# Designing a minibinder against a Flavobacteriales DUF4251 domain-containing protein

Target sequence: MKFYITILLVTCAIFFSKLQAQQKDLSQEMLVKFQISDGTFNGVDITPTLIEQNAYLVIYQTIGSKTLYMANFWNKNNTQSYGKIYAMEKEHIVASDENYEADLFHFQWSYSNTYDTKKGTAKVELLKVYKPQGVYFKMTIIPEDLDVLVYRGFMEGSLDLTIYDRKN

Starting minibinder, 82 residues: QVRLDGGVDEEEIRNFARFFMGNILEDEADDDADEANVTFFLFKTDKNGDRVSLRVRPKARRENGEWVLVSFEAEIIEKVPR

Backbone model:
Amino acid sequence: MKFYITILLVTCAIFFSKLQAQQKDLSQEMLVKFQISDGTFNGVDITPTLIEQNAYLVIYQTIGSKTLYMANFWNKNNTQSYGKIYAMEKEHIVASDENYEADLFHFQWSYSNTYDTKKGTAKVELLKVYKPQGVYFKMTIIPEDLDVLVYRGFMEGSLDLTIYDRKN
Amino acid sequence: QVRLDGGVDEEEIRNFARFFMGNILEDEADDDADEANVTFFLFKTDKNGDRVSLRVRPKARRENGEWVLVSFEAEIIEKVPR
């Protein structure tokens, strides 16, 4: 009698635990914010537009999965692109008389747009430059349609992309 | 609860919440999940020119195979004068 009651109670507890596990918490952490100071579109200077738009980028990470995402915001037009970062590679550049110390990241960005619901992919080159006044960046975004964006500015936040490892 | 002040537009934040949760959940949600909570951060300039950091917490439910925004919480967690 007690044995069957114990089995029933354990079975019920398993069902309740399974029902609770169906809810997912996908909290994201901001790893780095890119303050854009200037940029180009297909070689044409678009800095006044970027300033008017209060344009910026952010890299996020989902806490549990460690998946990286990047968002590019153009706030006045409520235009943004958002999506997953993958295939990241890093090269360290040693300081010299002619160059600051830097890290060069290459990654792919699979994004969706708010304004046309299209999905796209881009190759991204991110140069992270260590200067005395702060961490400078240059980001080149090369989408499949070859409408190349170049952003420059400063990186903000506590994020260190050097700890991301794609070996897993 | 929405705790916004200083000229941040709630409807704009709701649109961001819908867009971001849809993208995250499409990639990250388990196949058998039918409810989800998402937390993400936005950085905007308010009407006074101050930079604000927002924490946004949408709740979503899967309906007919698609994630739908049920509700969201948003709050300013940092404001930096220009």

The site is formed mainly by the target's strands. The binder's first helix lies across target Y60, F73 and Y82, reaching the loop at T114. Its first strand pairs with the target backbone from K24 to Q28, then continues toward target M30 and Y56.

All structures and binding effects described here are computed, and none has been measured. Each candidate is compared with the baseline, the best design up to that point.

## The first helix and the adjoining loop

Binder I24->T is predicted to weaken binding. The isoleucine rests against target L26, Q28 and Y82. The candidate cannot be placed reliably, so its contacts are unknown, but a shorter, more polar side chain probably covers this patch less well.

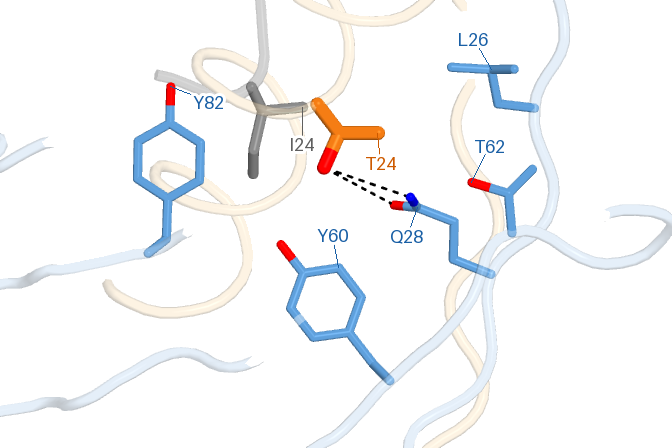
Binder I24->T beside target L26, Q28 and Y82, with the old side chain gray, the new one orange and target residues blue. In every panel, a dashed line is a polar contact in that particular model; the text goes by what most predictions agree on, which may be fewer bonds.

With F19->L, also in the helix, the modelled interface deteriorates. The phenylalanine lies against target Y82, S112, N113 and T114. Leucine offers a smaller, nonaromatic surface, but the candidate's position is too uncertain to show whether that is the cause.

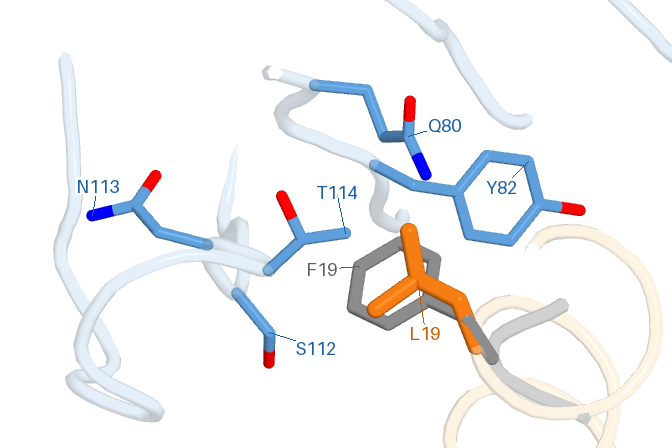
Binder F19->L overlaid on the earlier design's pose, near target Y82, S112, N113 and T114.

The loop replacement A33->D is predicted to improve binding. Alanine only grazes target Q22, whereas aspartate packs against target K24, and binder D27 gains contact with target Y69. A negative charge near lysine is plausibly favorable, although no salt bridge from D33 appears. D33 joins the baseline.

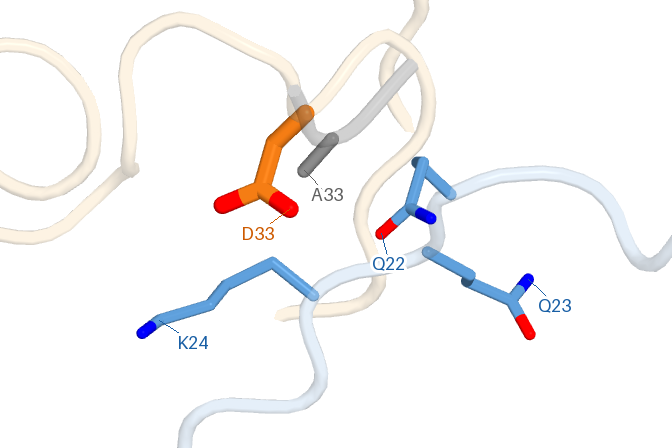
Binder A33->D with target Q22, Q23 and K24.

For I24->N in the helix, predicted binding is much weaker. In this baseline the isoleucine touches target Q28 and Y82. Asparagine hydrogen-bonds to target Q28 and Y60 but leaves Y82, while binder F19 shifts from target S112 and N113 toward A71 and F73. Both polar replacements at this position fare worse, suggesting that nonpolar packing is worth more here than new hydrogen bonds.

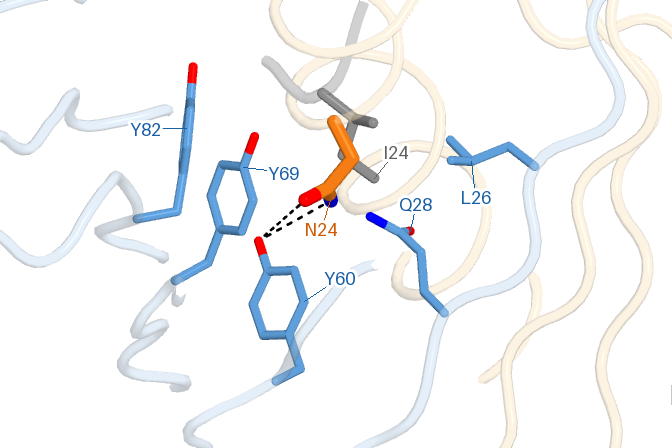
Binder I24->N among target L26, Q28, Y60 and Y82.

## The first strand and its approach

Together, F43->K and K44->Q in the first strand are predicted to impair binding severely. Binder F43 sits against target M30, K33, Y56 and V58, while K44 only skims target Y56 and N75. The model finds no dependable arrangement for the candidate. Putting a positive charge on a largely nonpolar patch beside a target lysine is a plausible cause, but the two replacements cannot be separated.

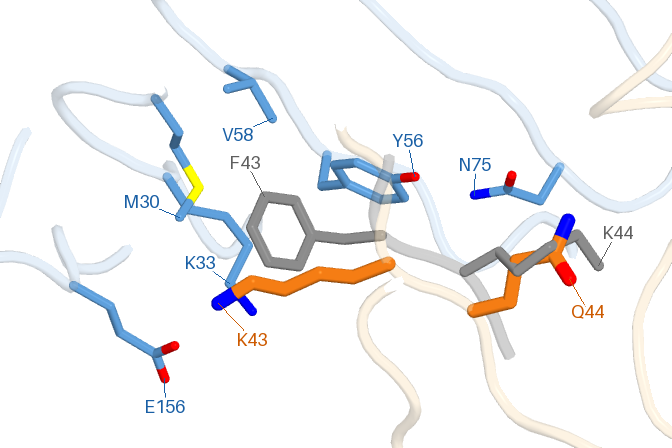
Binder F43->K and K44->Q overlaid on the earlier design's pose, near target M30, K33, Y56, V58 and N75.

The modelled interface also deteriorates sharply with A29->L in the loop and T39->H in the strand. Binder A29 has little contact with target K24, whereas T39 pairs with the backbone of target L26 and Q28 and touches S27. How this candidate would sit is unresolved. Histidine may disturb a pairing suited to strand-favoring threonine, or leucine may crowd the loop.

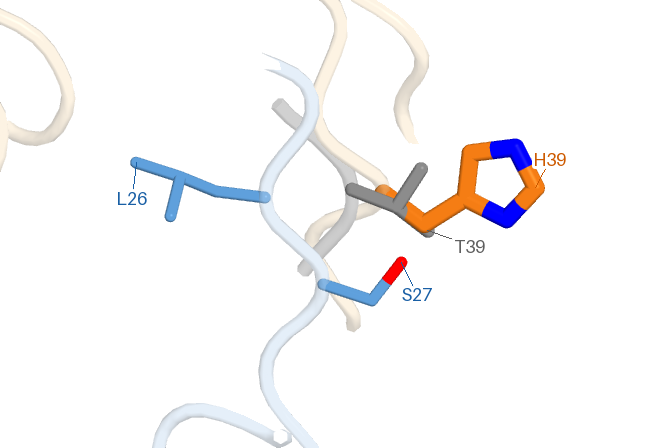
Binder T39->H overlaid on the earlier design's pose, beside target L26 and S27.

## Aromatic positions in the helix and strand

F16->Y in the helix leaves predicted binding about the same. Tyrosine keeps the phenylalanine's contact with target Q80 and adds F73, while binder D32 comes against target Q22. The extra hydroxyl finds no hydrogen-bond partner on the target, and the baseline keeps phenylalanine.

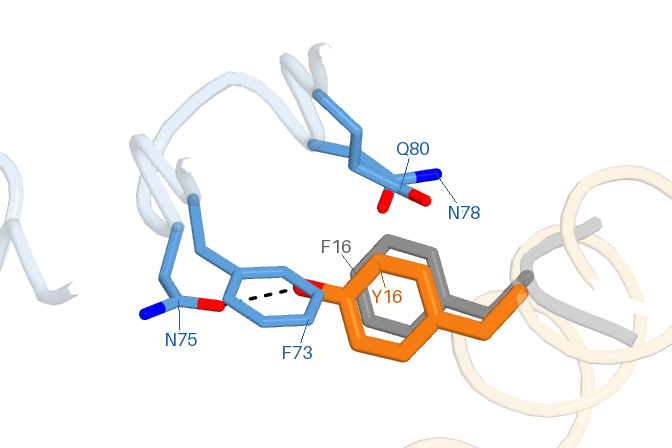
Binder F16->Y with target F73, N75, N78 and Q80.

F43->I alone makes little difference to the modelled interface. Isoleucine retains target M30, K33 and Y56, including the backbone hydrogen bond to Y56, but loses V58. Binder F41 gains contact with target M30, and binder R51 moves away from the like charge of target K33 to hydrogen-bond with Q35. A branched nonpolar side chain appears able to stand in for the ring, though the replacement is not adopted here.

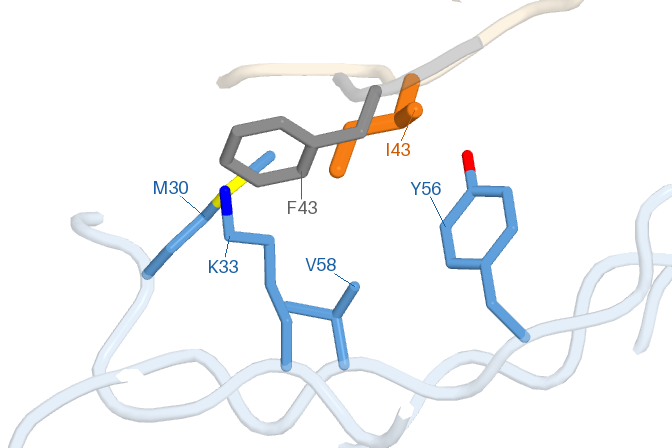
Binder F43->I against target M30, K33, Y56 and V58.

F20->Q in the helix is predicted to strengthen binding. The phenylalanine packs against target F73 and Y82; glutamine gives up F73, keeps Y82 and hydrogen-bonds to target Q80. Hydrogen bonds also form from binder D27 to target Y69 and from binder R51 to target Q35, and binder F16 reaches target T79. Glutamine may suit this mixed surface because its methylene groups can lie against a ring while its amide meets a polar partner. Q20 is carried forward.

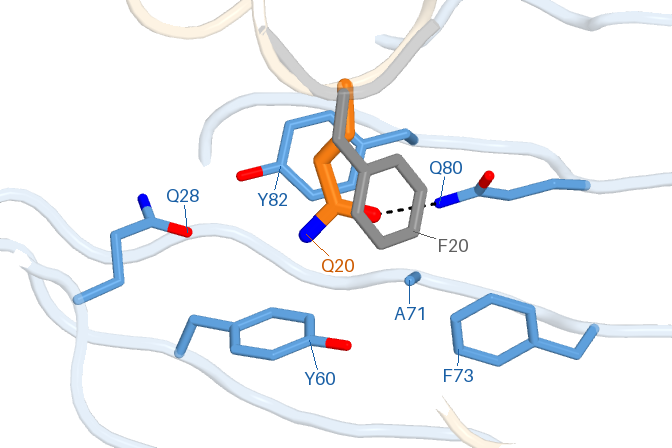
Binder F20->Q among target Y60, F73, Q80 and Y82.

## The loop and the region around target F73

Predicted binding is essentially unchanged by the loop replacement D34->E, which is set aside. Glutamate preserves the backbone pairing with target Q22, but loses the aspartate's contact with target A21 and its side-chain hydrogen bond to the Q22 backbone. Those side-chain interactions seem to contribute little.

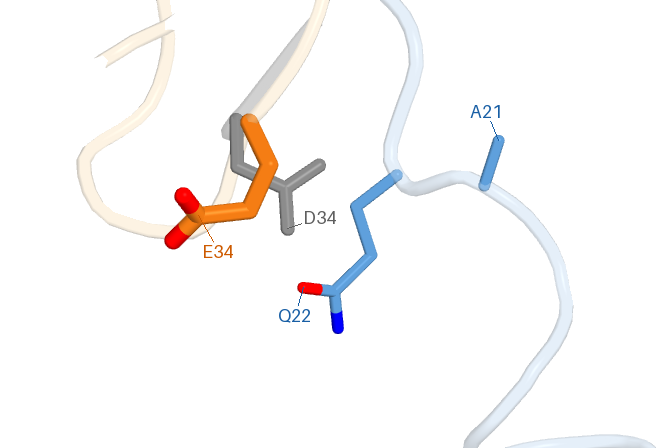
Binder D34->E beside target A21 and Q22.

Combining F16->V in the helix with R51->V in the second strand has no clear effect on predicted binding. Binder F16 contacts target F73, N78, T79 and Q80, and R51 hydrogen-bonds to target Q35 and Y56. Both valines hardly reach the target. Binder Q20 gains target Y60, while the hydrogen bond from binder D27 to target Y69 and the contact of binder F43 with target V58 disappear. Neither large side chain looks essential, although opposing effects could cancel. The baseline stands.

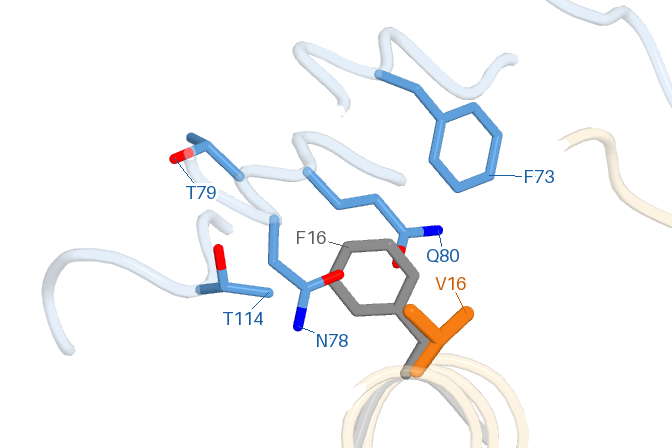
Binder F16->V near target F73, N78, T79 and Q80.

With F16->A and F43->I together, the modelled interface improves. Alanine gives up the phenylalanine's packing from target F73 to Q80, retaining only a faint touch on Q80. Isoleucine keeps target M30, trades K33 and V58 for Y56 and F73, and makes a backbone hydrogen bond to target N75. Binder R51 loses its bond to target Q35.

Removing one ring may let the strand settle closer to target F73. However, F16->A is never tested alone, and F43->I is neutral on an earlier baseline, so the gain belongs to the pair. Both replacements enter the baseline.

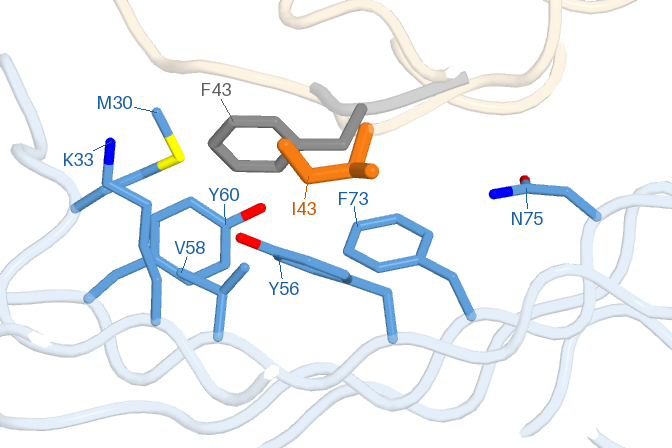
Binder F43->I with target M30, Y56, F73 and N75.

## The edges of the interface

T45->Q in the first strand leaves the modelled interface about as favorable as before. Threonine's hydrogen bond to target N54 becomes a simple packing contact, while binder R51 regains its bond to target Q35. These small polar exchanges may offset each other, and T45 stays.

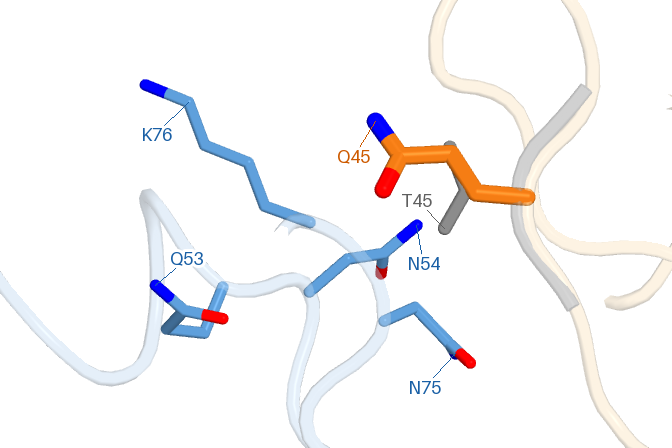
Binder T45->Q near target Q53, N54, N75 and K76.

The loop replacement D32->E brings no appreciable change in predicted binding and is not kept. The longer glutamate packs against target Q22, which aspartate only brushes. This peripheral contact apparently adds little.

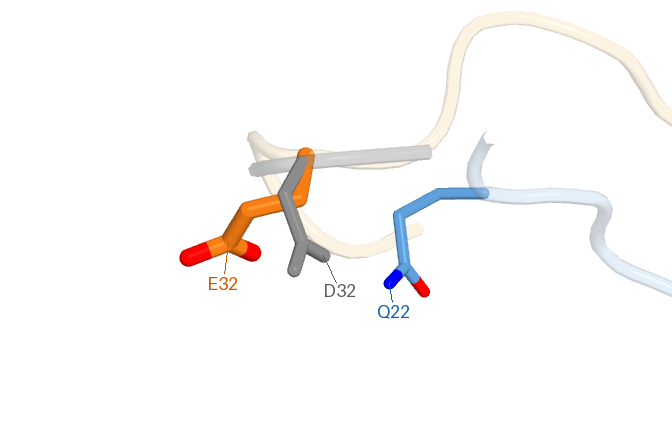
Binder D32->E beside target Q22.

Tried on the present baseline, D34->E again leaves predicted binding level and is passed over. Both residues pair with target Q22 through the backbone, an interaction that does not depend on side-chain length.

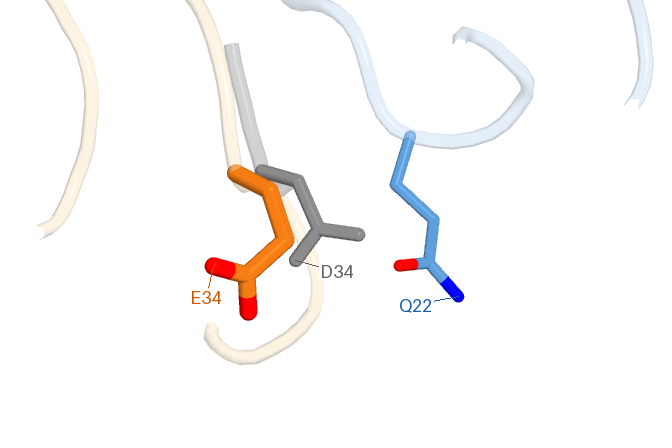
Binder D34->E next to target Q22.

F19->L in the helix with E35->D in the first strand gives predicted binding similar to the baseline's, so neither is adopted. Leucine keeps the phenylalanine's contacts with target Q80, Y82, S112, N113 and T114. Aspartate maintains backbone pairing with target K24 but loses it with Q22. Nearby packing rearranges, with binder I24 gaining target Y69 and binder I43 losing target F73. Since F19->L alone fares worse in the starting design, its tolerance here may depend on the intervening replacements or on D35.

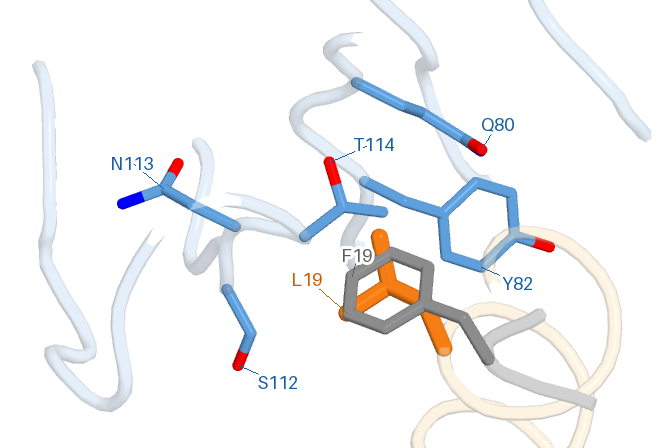
Binder F19->L against target Q80, Y82, S112, N113 and T114.

## The resulting complex

The best design carries F16->A, F20->Q, A33->D and F43->I. Its predicted binding is much stronger than that of the starting design, and its interface is modelled with confidence.

Final sequence: QVRLDGGVDEEEIRNAARFQMGNILEDEADDDDDEANVTFFLIKTDKNGDRVSLRVRPKARRENGEWVLVSFEAEIIEKVPR

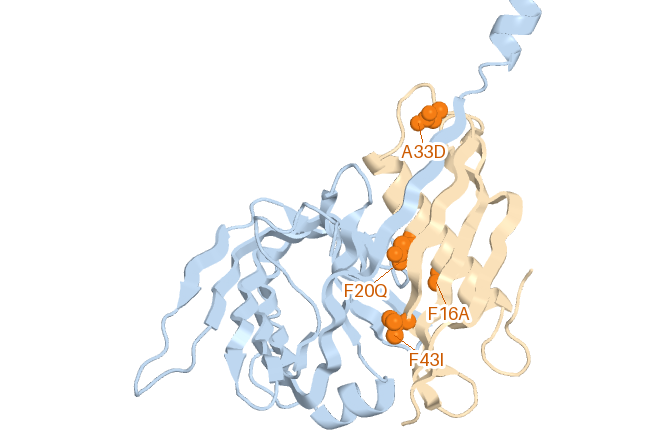
The whole final complex, with the target pale blue, the binder pale orange and side chains that differ from the start as orange spheres.

## What this target wants from a binder

The predictions favor a strand paired with the target backbone from Q22 to Q28, through binder D34, E35, N37 and T39. Farther along, they favor a nonpolar side chain at binder position 43 against target M30 and Y56. Isoleucine serves there alongside a small alanine at binder position 16.

On the helix, the favored combination is isoleucine at 24 against target Q28 and Y82, glutamine at 20 bonding to target Q80, and phenylalanine at 19 between target Y82 and the S112 to T114 segment. Leucine at 19 is tolerated in only one of the two settings tried. Binder D27 and E28 supply hydrogen bonds around target Y69, and E28 also bonds to target T62 and S65, though neither position is varied. In the loop, acidic D30 and D33 complement target K24, while the conservative replacements at binder positions 32, 34 and 45 offer no predicted gain.

The predictions argue against small polar residues at binder position 24, and against the pairs F43->K with K44->Q and A29->L with T39->H. An added hydrogen bond is favored where it preserves the packing on target Y82, as with binder Q20, but does not rescue binder N24, which gives that packing up.